Side-chain changes in an antibody Fv modelled against RelE

The target is the addiction module toxin RelE from an Anaerolineae bacterium. The starting antibody Fv sits across its N-terminal strand, the helices that follow and part of its C-terminal helix. All structures and binding effects described here come from computation, not from experiment.

Target: MSYKVVLASSFKKCVKRLKKRYPRVNKDVTEVVHELVIDPTIGAVIPGGEGTRKIRVRNSDAGKGKRGGYRLIYFVSEGREPLIYLLLLYSKADQSDVTQQELSALLAEISGDLEA

Starting Fv: VH: EVQLQQPGPVLVKPGASVRMSCKASGYTFTDYAMNWVKQSHGKSLEWIGIIYPGDGDTKYNQKFKGKATLTVDTSSSTAYMELNSLTSEDSAVYYCTREYYKLQGNIILRYWGQGTSVTVSS VL: DVVLTQTPLSLPVNIGDQASISCKSTKSKFDDDRYSQVDWYLQKPGQSPQLLIYLDILQGSGVPDRFSGSGSGTDFTLKISRVEAEDLGVYYCFQDGYPPTFGSGTKLEIK

Here is the predicted structure of the unmutated complex.
């Protein structure tokens, strides 16, 4: 199954904001995109997240880098066209978790692409 | 190390056909789609088509249907493009280029051959 | 069919300048922003194109941090924070909707 990767507007805004503090965030995201296109199921399903998943992304600007990386929130669509939507990126230093309201809003952003 | 080796310049007569090769090395040939791109002198790049070496499936830019034929030989890890009924408008550099990710839906052209220059001259 | 129009066609710069290249698409309205993404390629004199940025913002392998991309709607931008001599050449945006399409090109050259 060949997946197209689509960056939601919310995701691109997150990357722009994070780049002000973490200049290598685009490279860090590139690495996880490589993993996701090979196997989009590697991220954990978010309970109550309506099928959204999250995966840890190494923050190469955070020095030792093992702790306090990024979280990437994404959604895999198996509809008419297989897609991987990148929805949100945040640093664990800024945000500990994602609320159900945030997840619903992110999915609503892409709802025109999803076929119920 | 990924490499795409293309032959050097060719000179051909109008009305003839030419078949050019793209020999791939440094990766599993059947895992990645191969694309072909035309660059005419003084013009931008044009996408010709894509071939999936695992099953030989192809998609073509409508502009090149009937002009270009894409094939592969998986035993030699070589992609081919044949151009038929050549005219002066076919004079260009032709690139083969491999996608960035393994069998992925986005067309992201990471590795490029050096190009084959085709000159159609009477 | 999608047309990608780049501006400027020629961008003269001094080494060390910031450079900004625009790419505008005629089509993204089928499914607002769903496929509104471009990649960026550099073709140095006498060389094959090379990937710089993909999916608007992601850097290709080995691409320096001074290259960055952005995009919204039908408008896409490539920025170079400090131009170096090795950055000179022609820049192309690219979209992979059918048929996949390259932009018109922007030549980055020394003033």
């Amino acid at each position: 199954m060949s997946y197209k990767v689509v960056l939601a507007s919310s995701f691109k805004k997150c990357v722009k904001r994070l780049k002000k503090r973490y200049p290598r965030v685009n490279k860090d995201v590139t690495e996880v995109v490589h993993e996701l296109v090979i196997d989009p199921t590697i991220g954990a399903v978010i309970p109550g997240g309506e099928g959204t998943r999250k995966i840890r992304v190494r923050n190469s600007d955070a020095g030792k880098g093992k702790r306090g990386g990024y979280r990437l929130i994404y959604f895999v669509s198996e509809g008419r066209e297989p897609l991987i939507y990148l929805l949100l990126l945040y640093s664990k230093a800024d945000q500990s978790d994602v609320t159900q309201q945030e997840l619903s809003a992110l999915l609503a952003e892409i709802s025109g692409d999803l076929e119920a | 190390e990924v490499q795409l080796q293309q032959p050097g310049p060719v000179l051909v007569k109008p009305g003839a056909s030419v078949r050019m090769s793209c020999k791939a090395s440094g990766y599993t040939f059947t895992d990645y789609a191969m694309n072909w791109v035309k660059q005419s002198h003084g013009k931008s790049l044009e996408w010709i088509g894509i071939i999936y070496p695992g099953d030989g499936d192809t998609k073509y830019n409508q502009k090149f249907k009937g002009k270009a034929t894409l094939t592969v030989d998986t035993s030699s890890s070589t992609a081919y493009m044949e151009l038929n009924s050549l005219t002066s408008e076919d004079s260009a550099v032709y690139y083969c280029t491999r996608e960035y990710y393994k069998l992925q839906g986005n067309i992201i052209l990471r590795y490029w051959g050096q190009g084959t220059s085709v000159t159609v001259s009477s | 069919d999608v047309v990608l129009t780049q501006t400027p066609l020629s961008l003269p710069v001094n080494i060390g300048d910031q450079a900004s290249i625009s790419c505008k698409s005629t089509k993204s309205k089928f499914d607002d922003d769903r496929y509104s993404q471009v990649d960026w390629y550099l073709q140095k004199p006498g060389q094959s194109p090379q990937l710089l940025i993909y999916l608007d913002i992601l850097q290709g392998s080995g691409v320096p941090d001074r290259f960055s991309g952005s995009g919204s709607g039908t408008d896409f931008t490539l920025k170079i924070s400090r131009v170096e001599a090795e950055d000179l050449g022609v820049y192309y945006c690219f979209q992979d909707g059918y048929p996949p399409t390259f932009g018109s090109g922007t030549k980055l050259e020394i003033k």

Binder residues are marked HC (heavy chain) or LC (light chain), and unmarked residues belong to the target. Numbering is sequential along each chain. Each variant is made from the incumbent, the best design so far, and its changes are kept only if it takes that place.

1. LC D33E and LC R34D alter CDR-L1, where LC D33 has no steady contact and LC R34 forms a salt bridge with D113. With these changes, the predicted hold on the target is about the same, and the starting design stays. Neither new residue engages the target. Contacts gained elsewhere, including an LC S36 backbone hydrogen bond to K12, may offset the lost bridge.

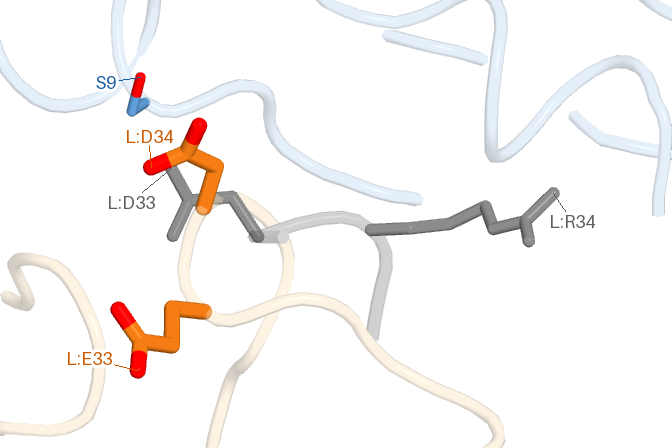
LC R34D and LC D33E near S9, with the old binder overlaid on the new pose, old side chains gray, new ones orange and target residues blue. The close-ups each come from a single predicted structure, whose polar contacts are dashed; the text counts only contacts that most of the models share.

2. HC K102Y in CDR-H3 and LC D33P replace two charged residues that lack steady contacts. Predicted binding strength seems higher, making this variant the incumbent. LC P33 packs against V6, L83 and D113, HC Y102 grazes I38, and LC R34 adds a salt bridge to E81. Proline plausibly suits this partly nonpolar patch better than aspartate, although either change could be responsible.

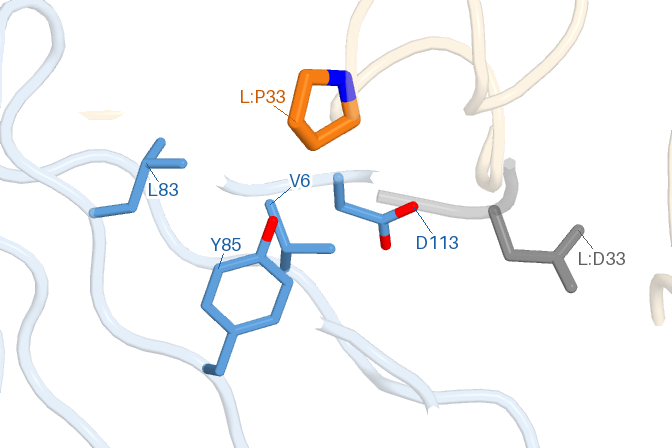
LC D33P with V6, L83, Y85 and D113, the old binder overlaid on the new pose.

3. LC L58F enlarges a CDR-L2 residue lying against N26 and V29, while LC Y98R replaces a CDR-L3 residue with no steady contact. Next to the incumbent, the variant is predicted to bind better, and both changes are kept. LC F58 additionally reaches L7, and LC R98 just meets E81. Wider nonpolar packing and charge attraction are both possible causes.

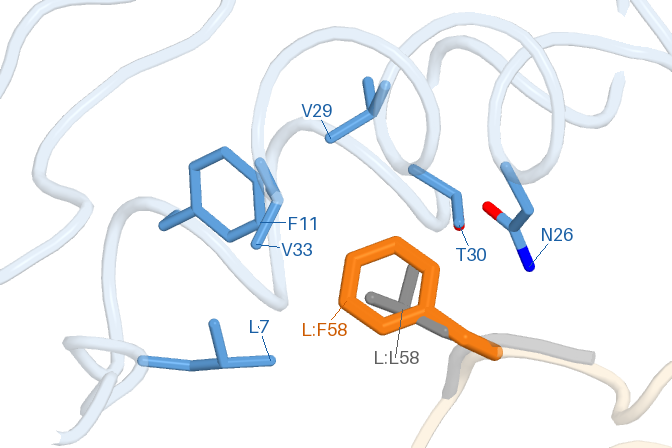
LC L58F with L7, F11, N26, V29, T30 and V33.

4. HC Y100K and HC Y101S remove two CDR-H3 rings, of which only HC Y101 contacts the target, at H34. The modelled hold is essentially unchanged, so neither is retained. HC S101 makes no steady contact, but HC K100 hydrogen-bonds to H34 and HC Y102 packs against it. Neighbors apparently cover for the missing ring.

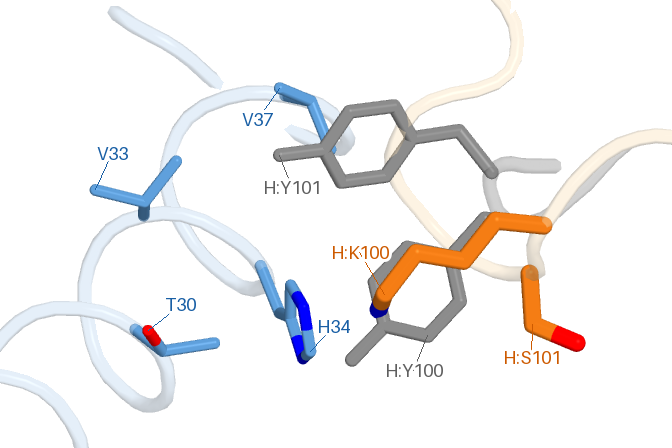
HC Y100K and HC Y101S with T30, V33, H34 and V37.

5. HC Y100D changes a residue without steady contact, and LC D32Y replaces an aspartate close to the like-charged E81. Computed binding strength seems higher, and the variant becomes the incumbent. The pose shifts: LC Y32 packs against G112 and A116, LC R34 gains contact with V6, and HC Y102 meets H34. HC D100 still has no steady partner. Relief of repulsion may contribute, but the two changes are not tested separately.

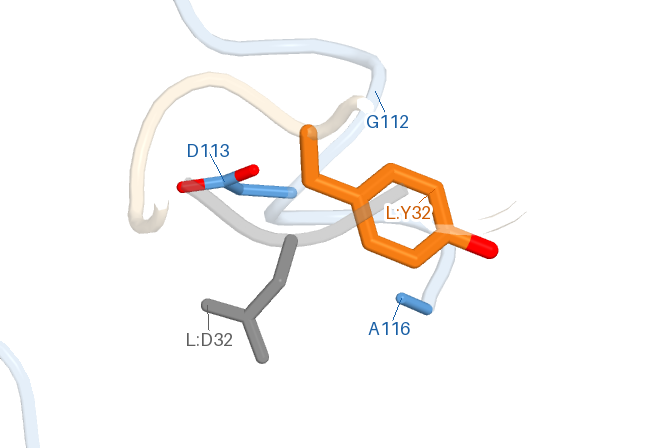
LC D32Y with G112, D113 and A116, the old binder overlaid on the new pose.

6. HC G105F replaces a CDR-H3 glycine that skims S2, Y3 and K4, and LC Y54P replaces a framework residue that brushes T30. The variant is predicted to bind far worse and is discarded. No reliable pose emerges, so its contacts are unknown. The ring may crowd the N-terminal strand, or proline may distort the backbone leading into CDR-L2.

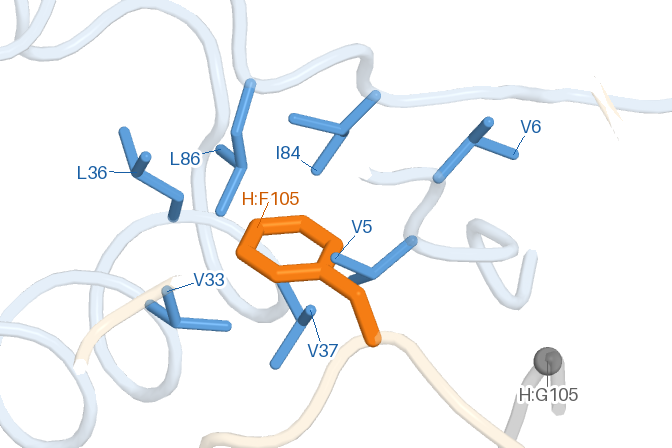
HC G105F with V5, V6, V33 and V37, the variant overlaid on the earlier pose.

7. HC G105F, at the glycine beside the strand, is now paired with LC F58Y, at the ring touching L7, N26 and V29. The predicted hold loosens sharply, and the incumbent stands. HC F105 contacts S2 and K4, but LC Y58 loses V29, HC Y102 loses I38, and LC Y32 leaves G112 and A116. Two large setbacks sharing HC G105F suggest that bulk there disturbs the fit, though the new hydroxyl may also cost something.

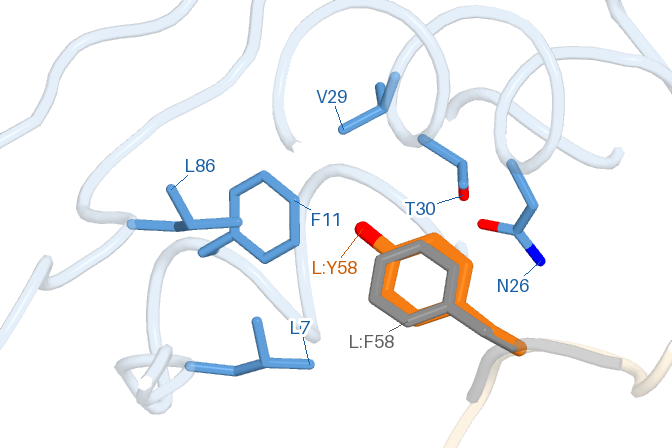
LC F58Y with L7, F11, N26, V29 and T30.

8. HC Y102E removes the ring on H34 and I38, and LC F58L removes the one on L7, N26 and V29. Expected binding strength seems lower, so both changes are dropped. HC E102 hydrogen-bonds to H34 but loses I38, while LC L58 touches only V29 and T30. The new polar bond apparently does not repay the lost packing.

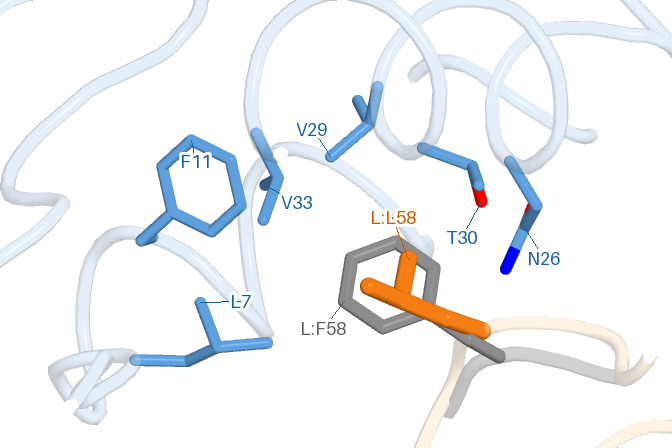
LC F58L with L7, F11, N26, V29, T30 and V33.

9. LC F58L again shrinks the residue on L7, N26 and V29, this time with LC D96S, which replaces a CDR-L3 aspartate salt-bridged to K4. The variant is predicted to bind about equally well, leaving the incumbent in place. LC L58 retains only V29, and LC S96 has no steady contact. New CDR-H3 packing on V5 and V37 may compensate. Since leucine is tolerated here, HC Y102E is the likelier cause of the decline in variant 8.

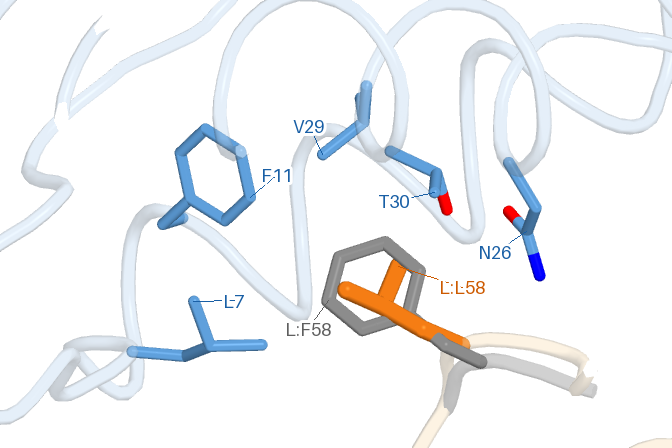
LC F58L with L7, F11, N26, V29 and T30.

10. LC Q37L replaces a CDR-L1 glutamine hydrogen-bonded to the backbone of V5 and L7, and LC L55M changes a CDR-L2 leucine packed against the same pair. The computed hold stays much as it was, and neither change is kept. LC L37 packs against L7, and LC M55 preserves both contacts. Nonpolar contact seems able to stand in for the glutamine's hydrogen bonds.

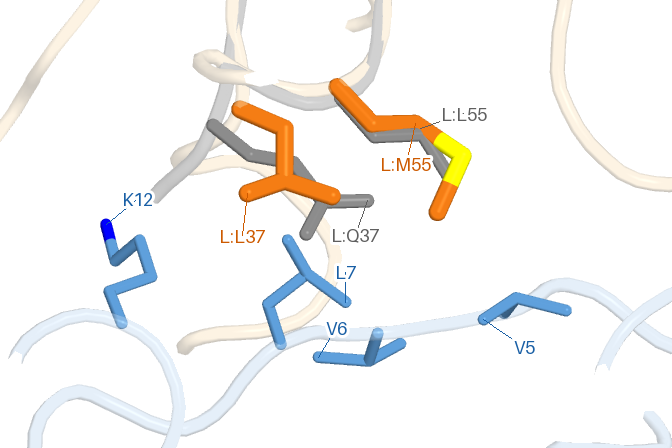
LC Q37L and LC L55M with V5, V6, L7 and K12.

11. HC Y102K restores lysine in place of the ring on H34 and I38, and LC Q59R replaces a CDR-L2 glutamine lightly touching K19 and N26. Predicted binding strength seems far lower, and the variant is set aside. HC K102 keeps H34 but loses I38, while LC R59 lies near the positive K19. Reduced packing and repulsion probably combine.

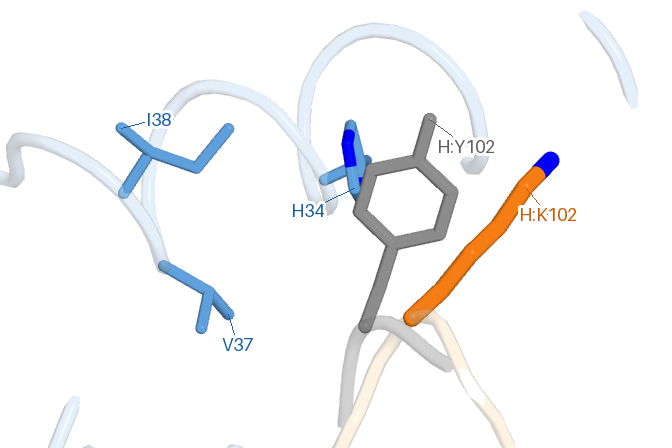
HC Y102K with H34, V37 and I38.

12. HC N106F replaces a CDR-H3 asparagine that rests on K4 and hydrogen-bonds to the V5 backbone, while LC F58L trims the ring on L7, N26 and V29. The variant is modelled to bind far worse and is not retained. HC F106 packs against K4 and V5 without the hydrogen bond, LC L58 shifts toward T30 and V33, and CDR-L1 loses contacts with G112 and D113. Given variant 9, losing the asparagine is the likelier cause.

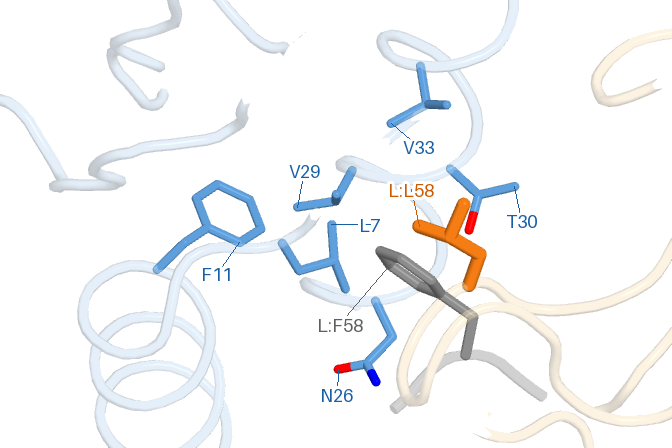
LC F58L with L7, F11, N26, V29, T30 and V33.

13. LC Y32S removes the ring on G112 and A116, and LC S36A changes a CDR-L1 residue whose backbone bonds to K12. The expected hold is little changed, so the incumbent remains. LC S32 only grazes D113, and LC A36 keeps the bond, which needs no particular side chain. The ring appears dispensable, so variant 5 may owe more to removing a negative charge here than to adding packing.

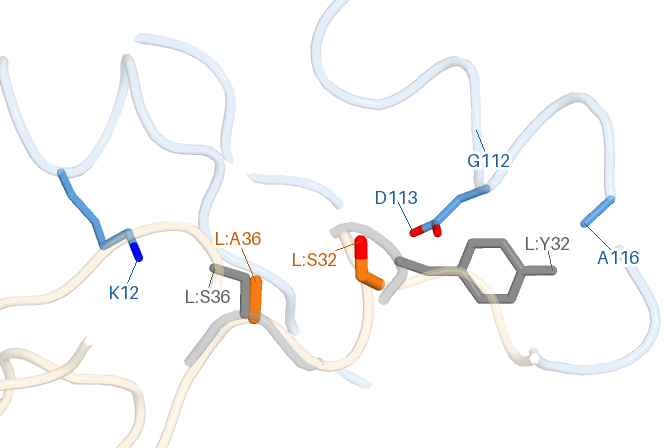
LC Y32S and LC S36A with K12, G112, D113 and A116.

14. LC R34V replaces the arginine that packs against V6 and bridges to E81 and D113, and LC L55R replaces the leucine on V5 and L7. Computed binding strength seems far lower, and both changes are dropped. The model finds no dependable pose. A charge against nonpolar strand residues is a plausible cause. The lost bridges may also matter, although variant 1 tolerated removing the arginine in an earlier setting.

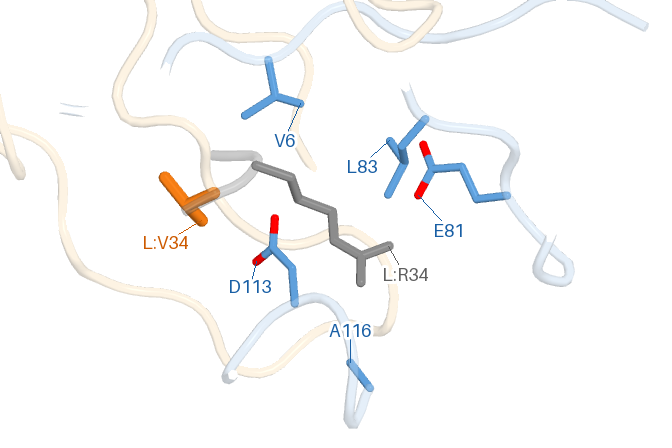
LC R34V with V6, E81, L83, D113 and A116, the variant overlaid on the earlier pose.

15. LC Y32K changes the residue on G112 and A116, and LC P33H changes the one on I110 and D113. The variant is predicted to bind about as well as the incumbent, which is retained. Both new residues make backbone hydrogen bonds with D113, and LC H33 also packs against V6 and L83 and bonds to E81. These gains may be balanced by LC R34, which loses some contacts and approaches the like-charged K4.

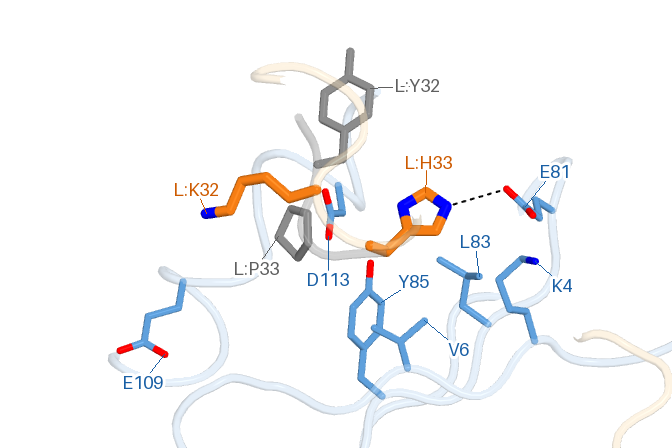
LC P33H and LC Y32K with K4, V6, E81, L83 and D113.

16. HC G105N and HC N106M replace the glycine skimming S2 to K4 and the asparagine bonded to the V5 backbone. The predicted hold loosens greatly, and neither change is kept. HC N105 bonds to the S2 backbone and HC M106 packs against K4 and V5, but the V5 hydrogen bond disappears. Contacts with I38, G112 and A116 are lost as in variant 7, suggesting that larger residues here unseat other parts of the interface.

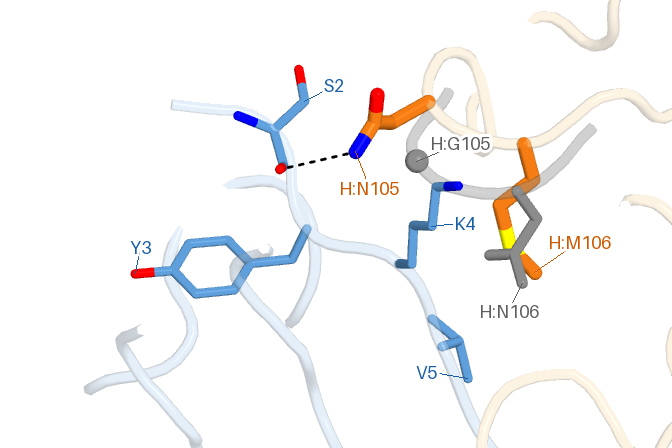
HC G105N and HC N106M with S2, Y3, K4 and V5.

The best design is variant 5, carrying HC Y100D and HC K102Y with LC D32Y, LC D33P, LC L58F and LC Y98R. It is predicted to bind far better than the starting Fv, and its interface is modelled with confidence.

Final Fv: VH: EVQLQQPGPVLVKPGASVRMSCKASGYTFTDYAMNWVKQSHGKSLEWIGIIYPGDGDTKYNQKFKGKATLTVDTSSSTAYMELNSLTSEDSAVYYCTREDYYLQGNIILRYWGQGTSVTVSS VL: DVVLTQTPLSLPVNIGDQASISCKSTKSKFDYPRYSQVDWYLQKPGQSPQLLIYLDIFQGSGVPDRFSGSGSGTDFTLKISRVEAEDLGVYYCFQDGRPPTFGSGTKLEIK

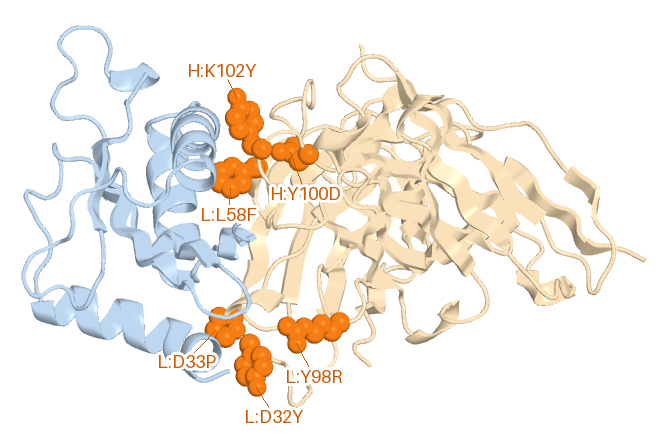
The whole final complex, with the target pale blue, the binder pale orange and side chains that differ from the start as orange spheres.

The predictions favor a close fit along the target's N-terminal strand, with glycine at HC 105, asparagine at HC 106 bonding to the V5 backbone, and leucine or methionine at LC 55 against V5 and L7. On the neighboring helices, they favor tyrosine at HC 102 across H34 and I38, and a nonpolar residue at LC 58 against V29, where phenylalanine reaches furthest toward L7 but leucine can serve.

Around E81 and D113, the favored arrangement has arginines at LC 34 and LC 98, proline or histidine at LC 33, and a non-acidic residue at LC 32. LC D56 and LC D96 pair with K12 and K4, though the latter bridge seems expendable. The predictions argue against larger side chains at HC 105 and HC 106, charge at HC 102 or LC 55, proline at LC 54, and positive charge beside K19. Because every variant carries two changes, each of these single-position preferences remains an inference.